# Shaping a minibinder for Psb28

Psb28 is a cyanobacterial protein associated with photosystem II. The site considered here comprises a strand, the loop that follows it, and a nearby helix with its adjoining loop.

Target sequence: MTQIPSVQIFKNIPEEISGVSLRRDPSTGTHIAVIRFKTLASIEHFLSFRKSSRNALHLIDTEGEILIMPSGVKMFYGDIDGEELTGVECKLEIDRDDHWERFMRFMHRYAEANGLAYGESEST

The starting minibinder has 86 residues: GMAKLTKKSLIEKMKKILREAGVSEKDVEEAAKELREELKDFDDDDDVPYSMSLDMSFNYVELTVKYKDKNGQIKEFTVKFFNPKQ

Structure prediction before any mutation:
């Protein structure tokens, strides 16, 4: 059912990453990834089960599944046709180098399969 | 481009978003009163160009409404709720 590599918040509901920014916090050395979505396929499930203040991201590829809790989620709203979500940013803080290396392998596979350039649309 | 909603619909959208983020009904209603006062120059059925963002971090929920007032100026309205216990 689900193509791999896949990003999911709710099991079996793939989301589409629209952008990724990578940086390292200069004060702590923590690796930071900001994953952006233009919309969420799971928006109705997310809205229906709002008692939890946080939902994990499931990153699934040929090596298996990574489960990451975002340290922050930012949602953007403002669509001409009403109440629609226009963007979501999930901030990931990854302290361990081995976890970062695994995350980066996932991101490279995902980006290749989906034509995603880090921080911009693919043009080359 | 900014989306637009009537003043009434914009306030109701903010309330829905805050409820879904887990903000108490008491705090949602107070935020609605504050936004209604912020938008006092608009009638309930006036279109309001707007955008909103919701920031959910470990210890807080913050909602920002940007809107264009009747003079074409971009204004910001912000409410923040600290949630020190889960």
């Amino acid at each position: 059912m689900t193509q791999i590599p896949s990003v999911q918040i709710f099991k079996n509901i793939p989301e589409e990453i629209s952008g990724v920014s990578l940086r390292r916090d200069p004060s702590t050395g923590t690796h930071i990834a900001v994953i952006r979505f233009k919309t969420l396929a799971s928006i109705e499930h997310f809205l229906s089960f709002r008692k939890s203040s946080r939902n994990a991201l499931h990153l699934i590829d040929t090596e298996g599944e990574i489960l990451i809790m975002p340290s922050g989620v930012k949602m953007f709203y403002g669509d001409i046709d009403g109440e629609e979500l226009t963007g979501v940013e999930c901030k990931l803080e990854i302290d361990r180098d081995d976890h970062w290396e695994r995350f980066m392998r996932f991101m490279h596979r995902y980006a290749e399969a989906n034509g995603l350039a880090y921080g911009e649309s693919e043009s080359t | 481009g900014m989306a637009k909603l009537t003043k009434k619909s914009l306030i109701e959208k903010m309330k829905k978003i805050l409820r879904e983020a887990g903000v108490s009904e008491k705090d949602v209603e107070e935020a609605a009163k504050e936004l209604r006062e912020e938008l006092k120059d608009f009638d309930d059925d006036d279109d309001v160009p707007y955008s909103m963002s919701l920031d959910m971090s470990f210890n807080y929920v913050e909602l920002t409404v940007k809107y264009k007032d009747k003079n074409g100026q971009i204004k910001e309205f912000t409410v923040k709720f600290f949630n020190p216990k889960q």

All structures and binding outcomes here are computed, not measured. Each variant is built on the best design so far, called the template, and compared with it. Edits always refer to the binder.

## The first helix and its neighbouring strands

Binder E20 rests against target L47, while binder M52 lies against target Y77 and shares a backbone hydrogen bond with it. What does E20→D/M52→S do to the interaction? It is predicted to loosen it greatly, leaving no reliable pose. Both side chains become shorter, so lost packing is a plausible cause.

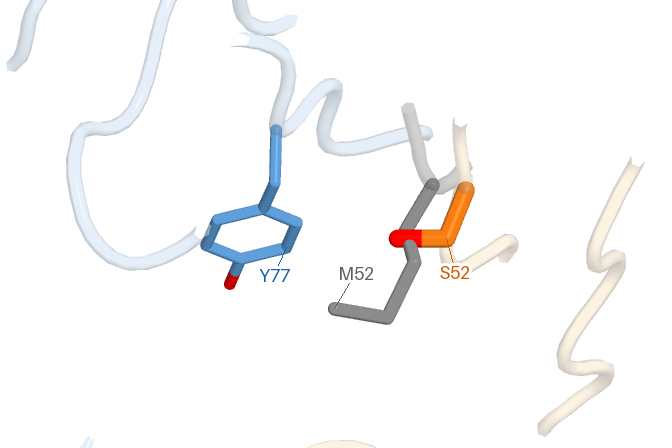
M52→S beside target Y77, with the old side chain gray, the new one orange and the target blue. Throughout, dashed lines are the polar contacts of just the one model drawn; the description keeps to bonds found in a majority of the models.

Binder A3 meets target G78 and D79, and binder K13 lies along target Y77 while hydrogen-bonding to the target's G82 backbone. Does A3→H/K13→Y give the target a stronger partner? No, a weaker one is predicted. H3 touches target G78 and bonds to its backbone, while Y13 meets target Y77 and E84, bonding to the latter's backbone. These contacts do not explain the decline.

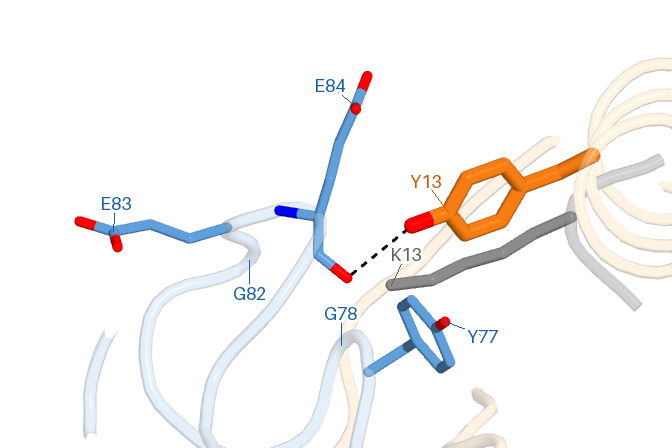
K13→Y with target Y77, G78 and G82 to E84.

Like K13, binder Y50 hydrogen-bonds to the target's G82 backbone, and it also covers target G78. Is K13→E/Y50→F worth pursuing? No, it is expected to bind far worse, and no dependable complex emerges. Neither new side chain can donate that hydrogen bond, and the target's acidic loop may repel glutamate.

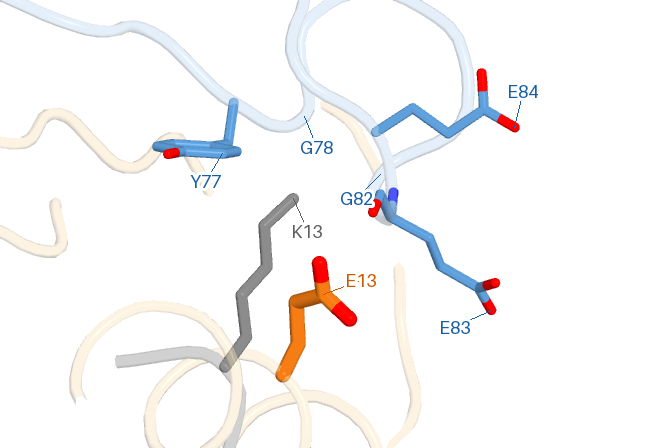
K13→E with target Y77, G78 and G82 to E84.

Binder I17 leans from the helix onto target Y77, while A3 of the binder's first strand sits against the target loop. Does A3→Q/I17→K gain affinity? No, predicted affinity falls sharply, and the binder's placement becomes uncertain. A charge at a hydrophobic contact could be responsible, as could extra bulk beside the loop.

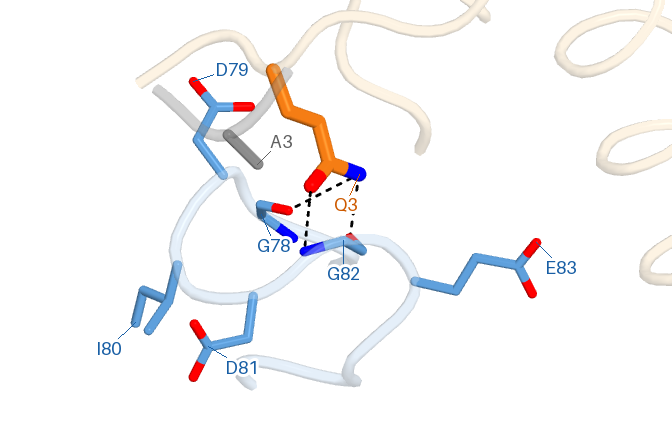
A3→Q beside the target loop from G78 to E83.

Binder L5 only grazes target G82. What happens when it shrinks together with I17, the neighbour of target Y77, in L5→A/I17→V? The modelled interaction loosens. V17 still reaches Y77, but A5 has no lasting contact, and binder K13 stops packing against that ring. Smaller side chains may support this patch less well.

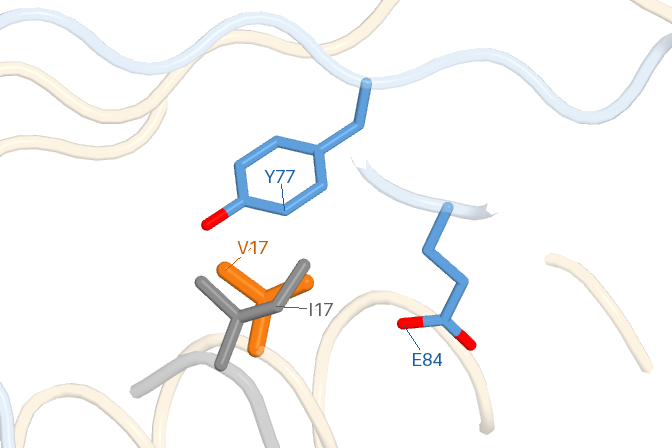
I17→V with target Y77 and E84.

L5→Q/E20→F alters the light touch on target G82 and the packing against target L47. Does the target get a stronger partner? No, the prediction is a much weaker one, with no trustworthy pose. Glutamine may disturb hydrophobic packing, or phenylalanine may fit poorly, but there are no contacts to decide between them.

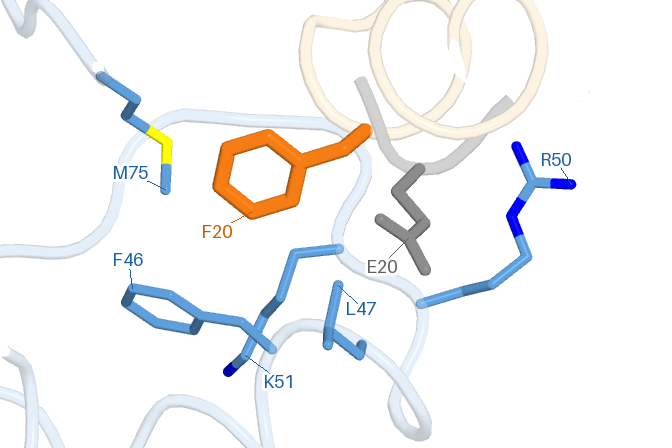
E20→F with target F46, L47, R50, K51 and M75.

In the binder's second strand, S51 brushes target Y77 and G78, while L54 both pairs with the backbone of target M75 and packs against it. Is S51→D/L54→E worth pursuing? No, computed binding is far worse, and the pose is unresolved. Placing a charge against methionine probably costs hydrophobic packing, and aspartate may be unwelcome near the acidic loop.

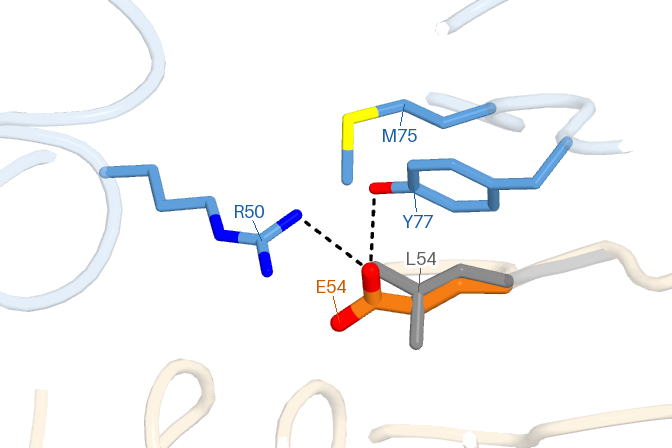
L54→E with target R50, M75 and Y77.

Binder K13 still contacts target Y77 and G82, whereas binder K85 has no regular partner. Does K13→F/K85→N gain affinity? Yes, predicted affinity improves, and this variant becomes the template. F13 lies against target Y77 and E83, N85 meets target R50, and binder L5 now reaches E83 too. Aromatic packing may outweigh the lost hydrogen bond, though either edit could supply the gain.

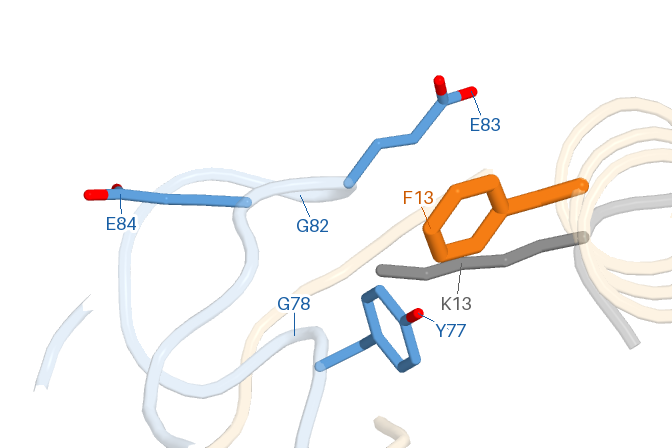
K13→F with target Y77, G78 and G82 to E84.

## Around the paired strands

In this template, binder G1 skims target D79, and binder D55 lightly touches target V73 and K74. What does G1→S/D55→E do to the interaction? It tightens it in the prediction, so both edits are kept. The new residues touch the same partners just as lightly. Elsewhere, binder E20 gains a salt bridge and a backbone hydrogen bond with target R50, while binder M56 loses its packing on target V73. The benefit may therefore be indirect.

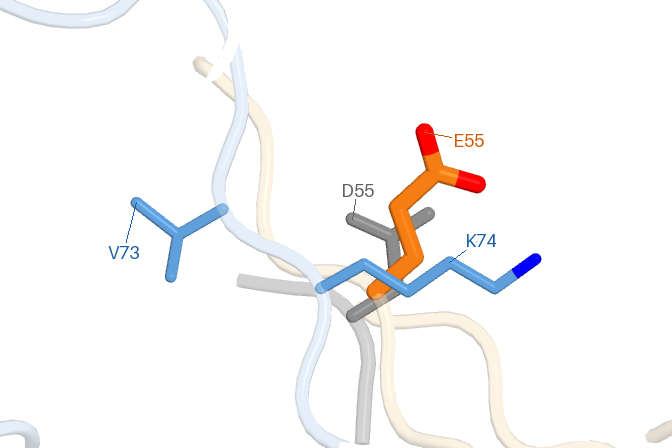
D55→E with target V73 and K74.

Binder Y50 engages target G78 and G82, while binder F58 grazes target S71. Does Y50→M/F58→H make a stronger partner? No, a roughly equivalent one is predicted, and the template stays. Both new residues only brush those partners, and binder E20 loses its bonds to target R50. Apparently neither those bonds nor the tyrosine's hydrogen bond is indispensable.

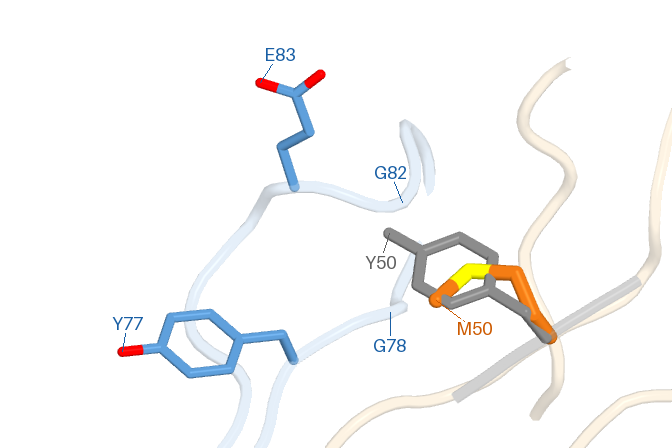
Y50→M with target Y77, G78, G82 and E83.

Binder F13 sits against target Y77 and E83, and binder S57 hydrogen-bonds to the target's S71 backbone. Is F13→W/S57→H worth pursuing? No, it is predicted to bind far worse. Those contacts all survive, and H57 adds packing against target G72, so they offer no explanation. The larger side chains may introduce strain.

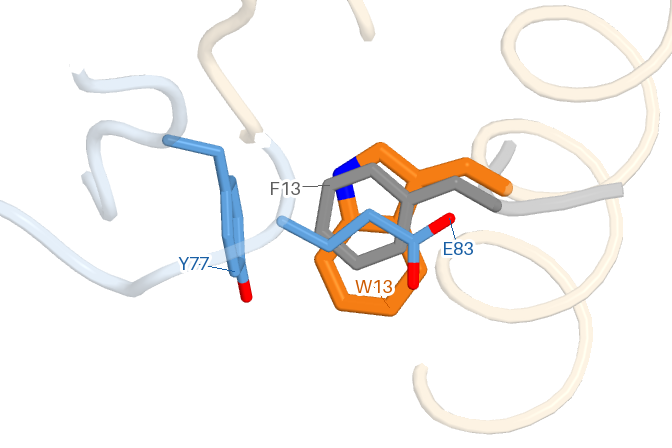
F13→W with target Y77 and E83.

Binder S51 now just skims target Y77, and binder L54 remains paired with target M75. Does S51→N/L54→W gain affinity? No, computed affinity drops. N51 bonds to the target's G78 backbone, and W54 keeps M75 while reaching Y77. However, binder M56 loses its packing against M75, and binder E20 its backbone bond to target R50. Tryptophan may be crowding its neighbours.

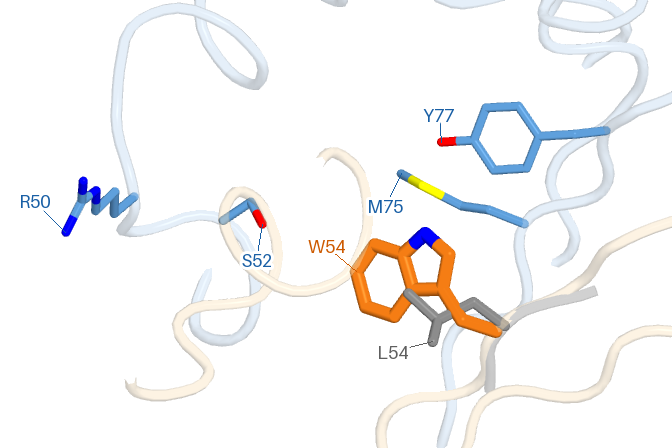
L54→W with target R50, S52, M75 and Y77.

Binder R19 has a faint contact with target K51, and binder M52 pairs with the backbone of target Y77. What does R19→M/M52→P do? It greatly loosens the modelled interaction, and the pose shifts. M19 finds no lasting partner, while P52 touches Y77 and retains a backbone bond. Some new contacts form, but binder A3 and L5 lose their packing on target G78 and E83, respectively. Proline lacks a backbone NH and probably distorts the strand.

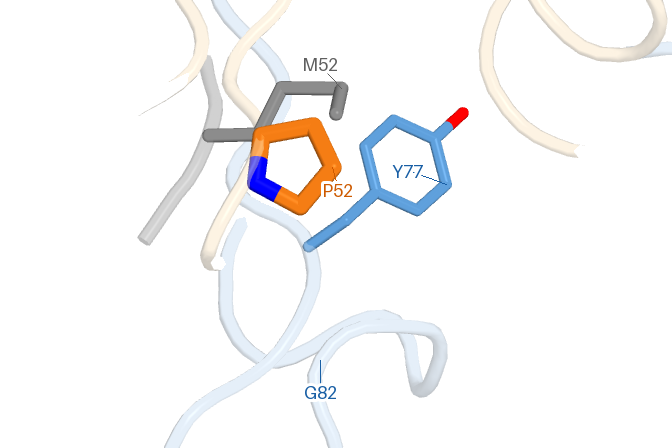
M52→P with target Y77 and G82.

## The acidic loop and its surroundings

Binder A3 pairs with the target's G78 backbone and nestles against target G78, D79 and G82, while binder F58 still grazes target S71. Does A3→K/F58→K give the target a stronger partner? No, a weaker one is expected. K3 keeps G78 and G82 and meets target D81 without forming a salt bridge, and K58 brushes target R54 and S71. Binder Y50 loses its bond to G82, suggesting that a long side chain disturbs this corner.

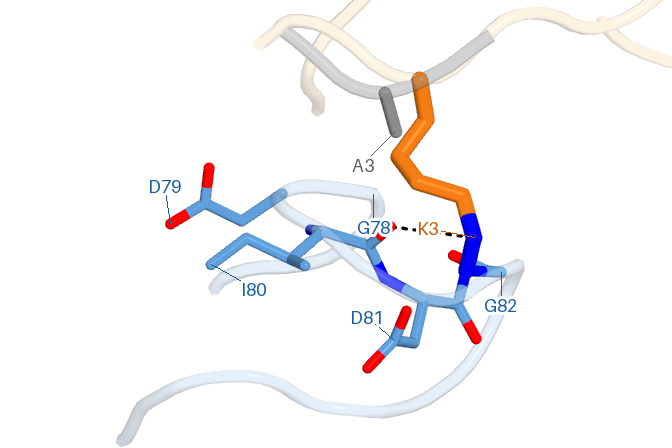
A3→K beside the target loop from G78 to G82.

Binder S51 hardly reaches target Y77, while binder S53 rests on target K74 and F76. Is S51→K/S53→I worth pursuing? Yes, it is predicted to bind better and becomes the template. Binder K51 forms a salt bridge with target D79, and I53 lies against F76. Binder A3, E20 and M56 gain packing on target D81, L47 and V73, respectively, though E20 releases target R50. Charge pairing and a hydrophobic, strand-favoring isoleucine could both contribute.

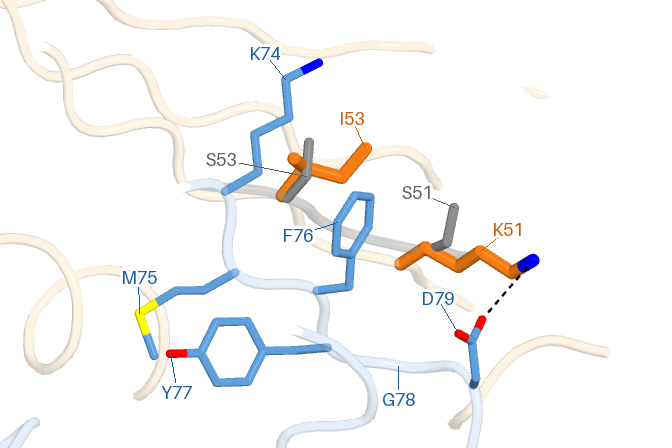
S51→K/S53→I with target K74 to D79.

In the binder's first helix, S9 skims target E83 and I11 has no consistent target contact. Does S9→E/I11→V gain affinity? No, predicted affinity is essentially unchanged, so the template stays. Neither new residue holds on to the target, which probably explains the tolerance.

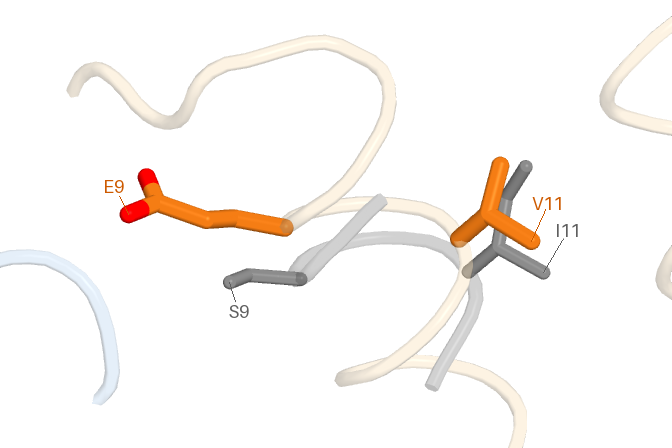
S9→E/I11→V, with no target residue near enough to draw.

Binder A3 fits against target G78 and D81, and binder S57 lightly touches target R54, S71 and G72. What does A3→Q/S57→L do to the interaction? It is predicted to loosen it severely, leaving no credible pose. Every variant that enlarges either residue fares worse, hinting at limited room, although none tests either position alone.

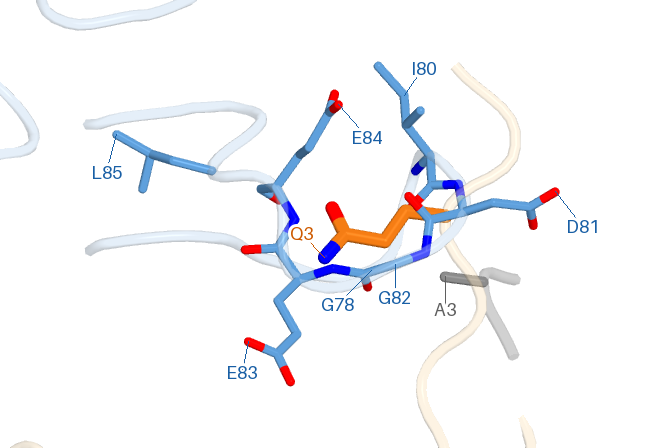
A3→Q laid onto the earlier design's pose, with target G78 and I80 to L85.

## The whole interface

The best design carries G1→S/K13→F/S51→K/S53→I/D55→E/K85→N. It is predicted to bind far better than the starting design, and its interface is modelled with confidence.

Its sequence is: SMAKLTKKSLIEFMKKILREAGVSEKDVEEAAKELREELKDFDDDDDVPYKMILEMSFNYVELTVKYKDKNGQIKEFTVKFFNPNQ

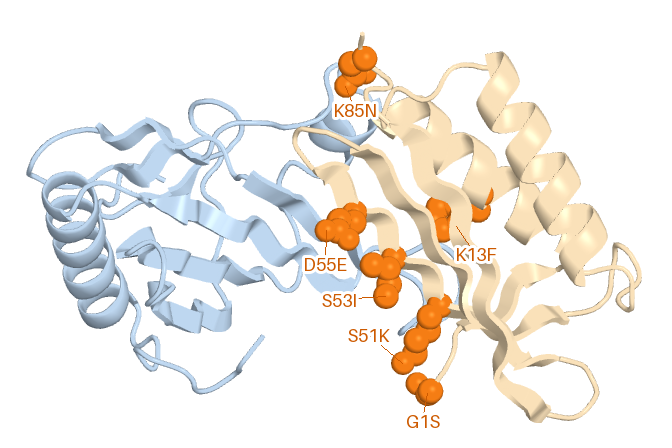
The final complex, with the target pale blue, the binder pale orange and side chains that differ from the start as orange spheres.

Because the edits come in pairs, preferences at single positions are inferences. The predictions favor a binder strand whose M52, L54 and M56 pair with the backbones of target Y77, M75 and V73 and add hydrophobic packing, with M56 also reaching target F46. On the strand's other face, they favor a positive residue at 51 for target D79, a hydrophobic one at 53 for target F76, and glutamate at 55 beside target K74.

From the binder's helix, the favored arrangement sets phenylalanine at 13 and isoleucine at 17 against target Y77, with E20 against target L47. The target's acidic loop is met by the binder's small A3, hydrophobic L5 and Y50, where methionine also appears tolerable.

The predictions disfavor variants with serine or proline at binder position 52, acids at 13, 51 or 54, lysine at 17, tryptophan at 13 or 54, or larger side chains at 3 and 57.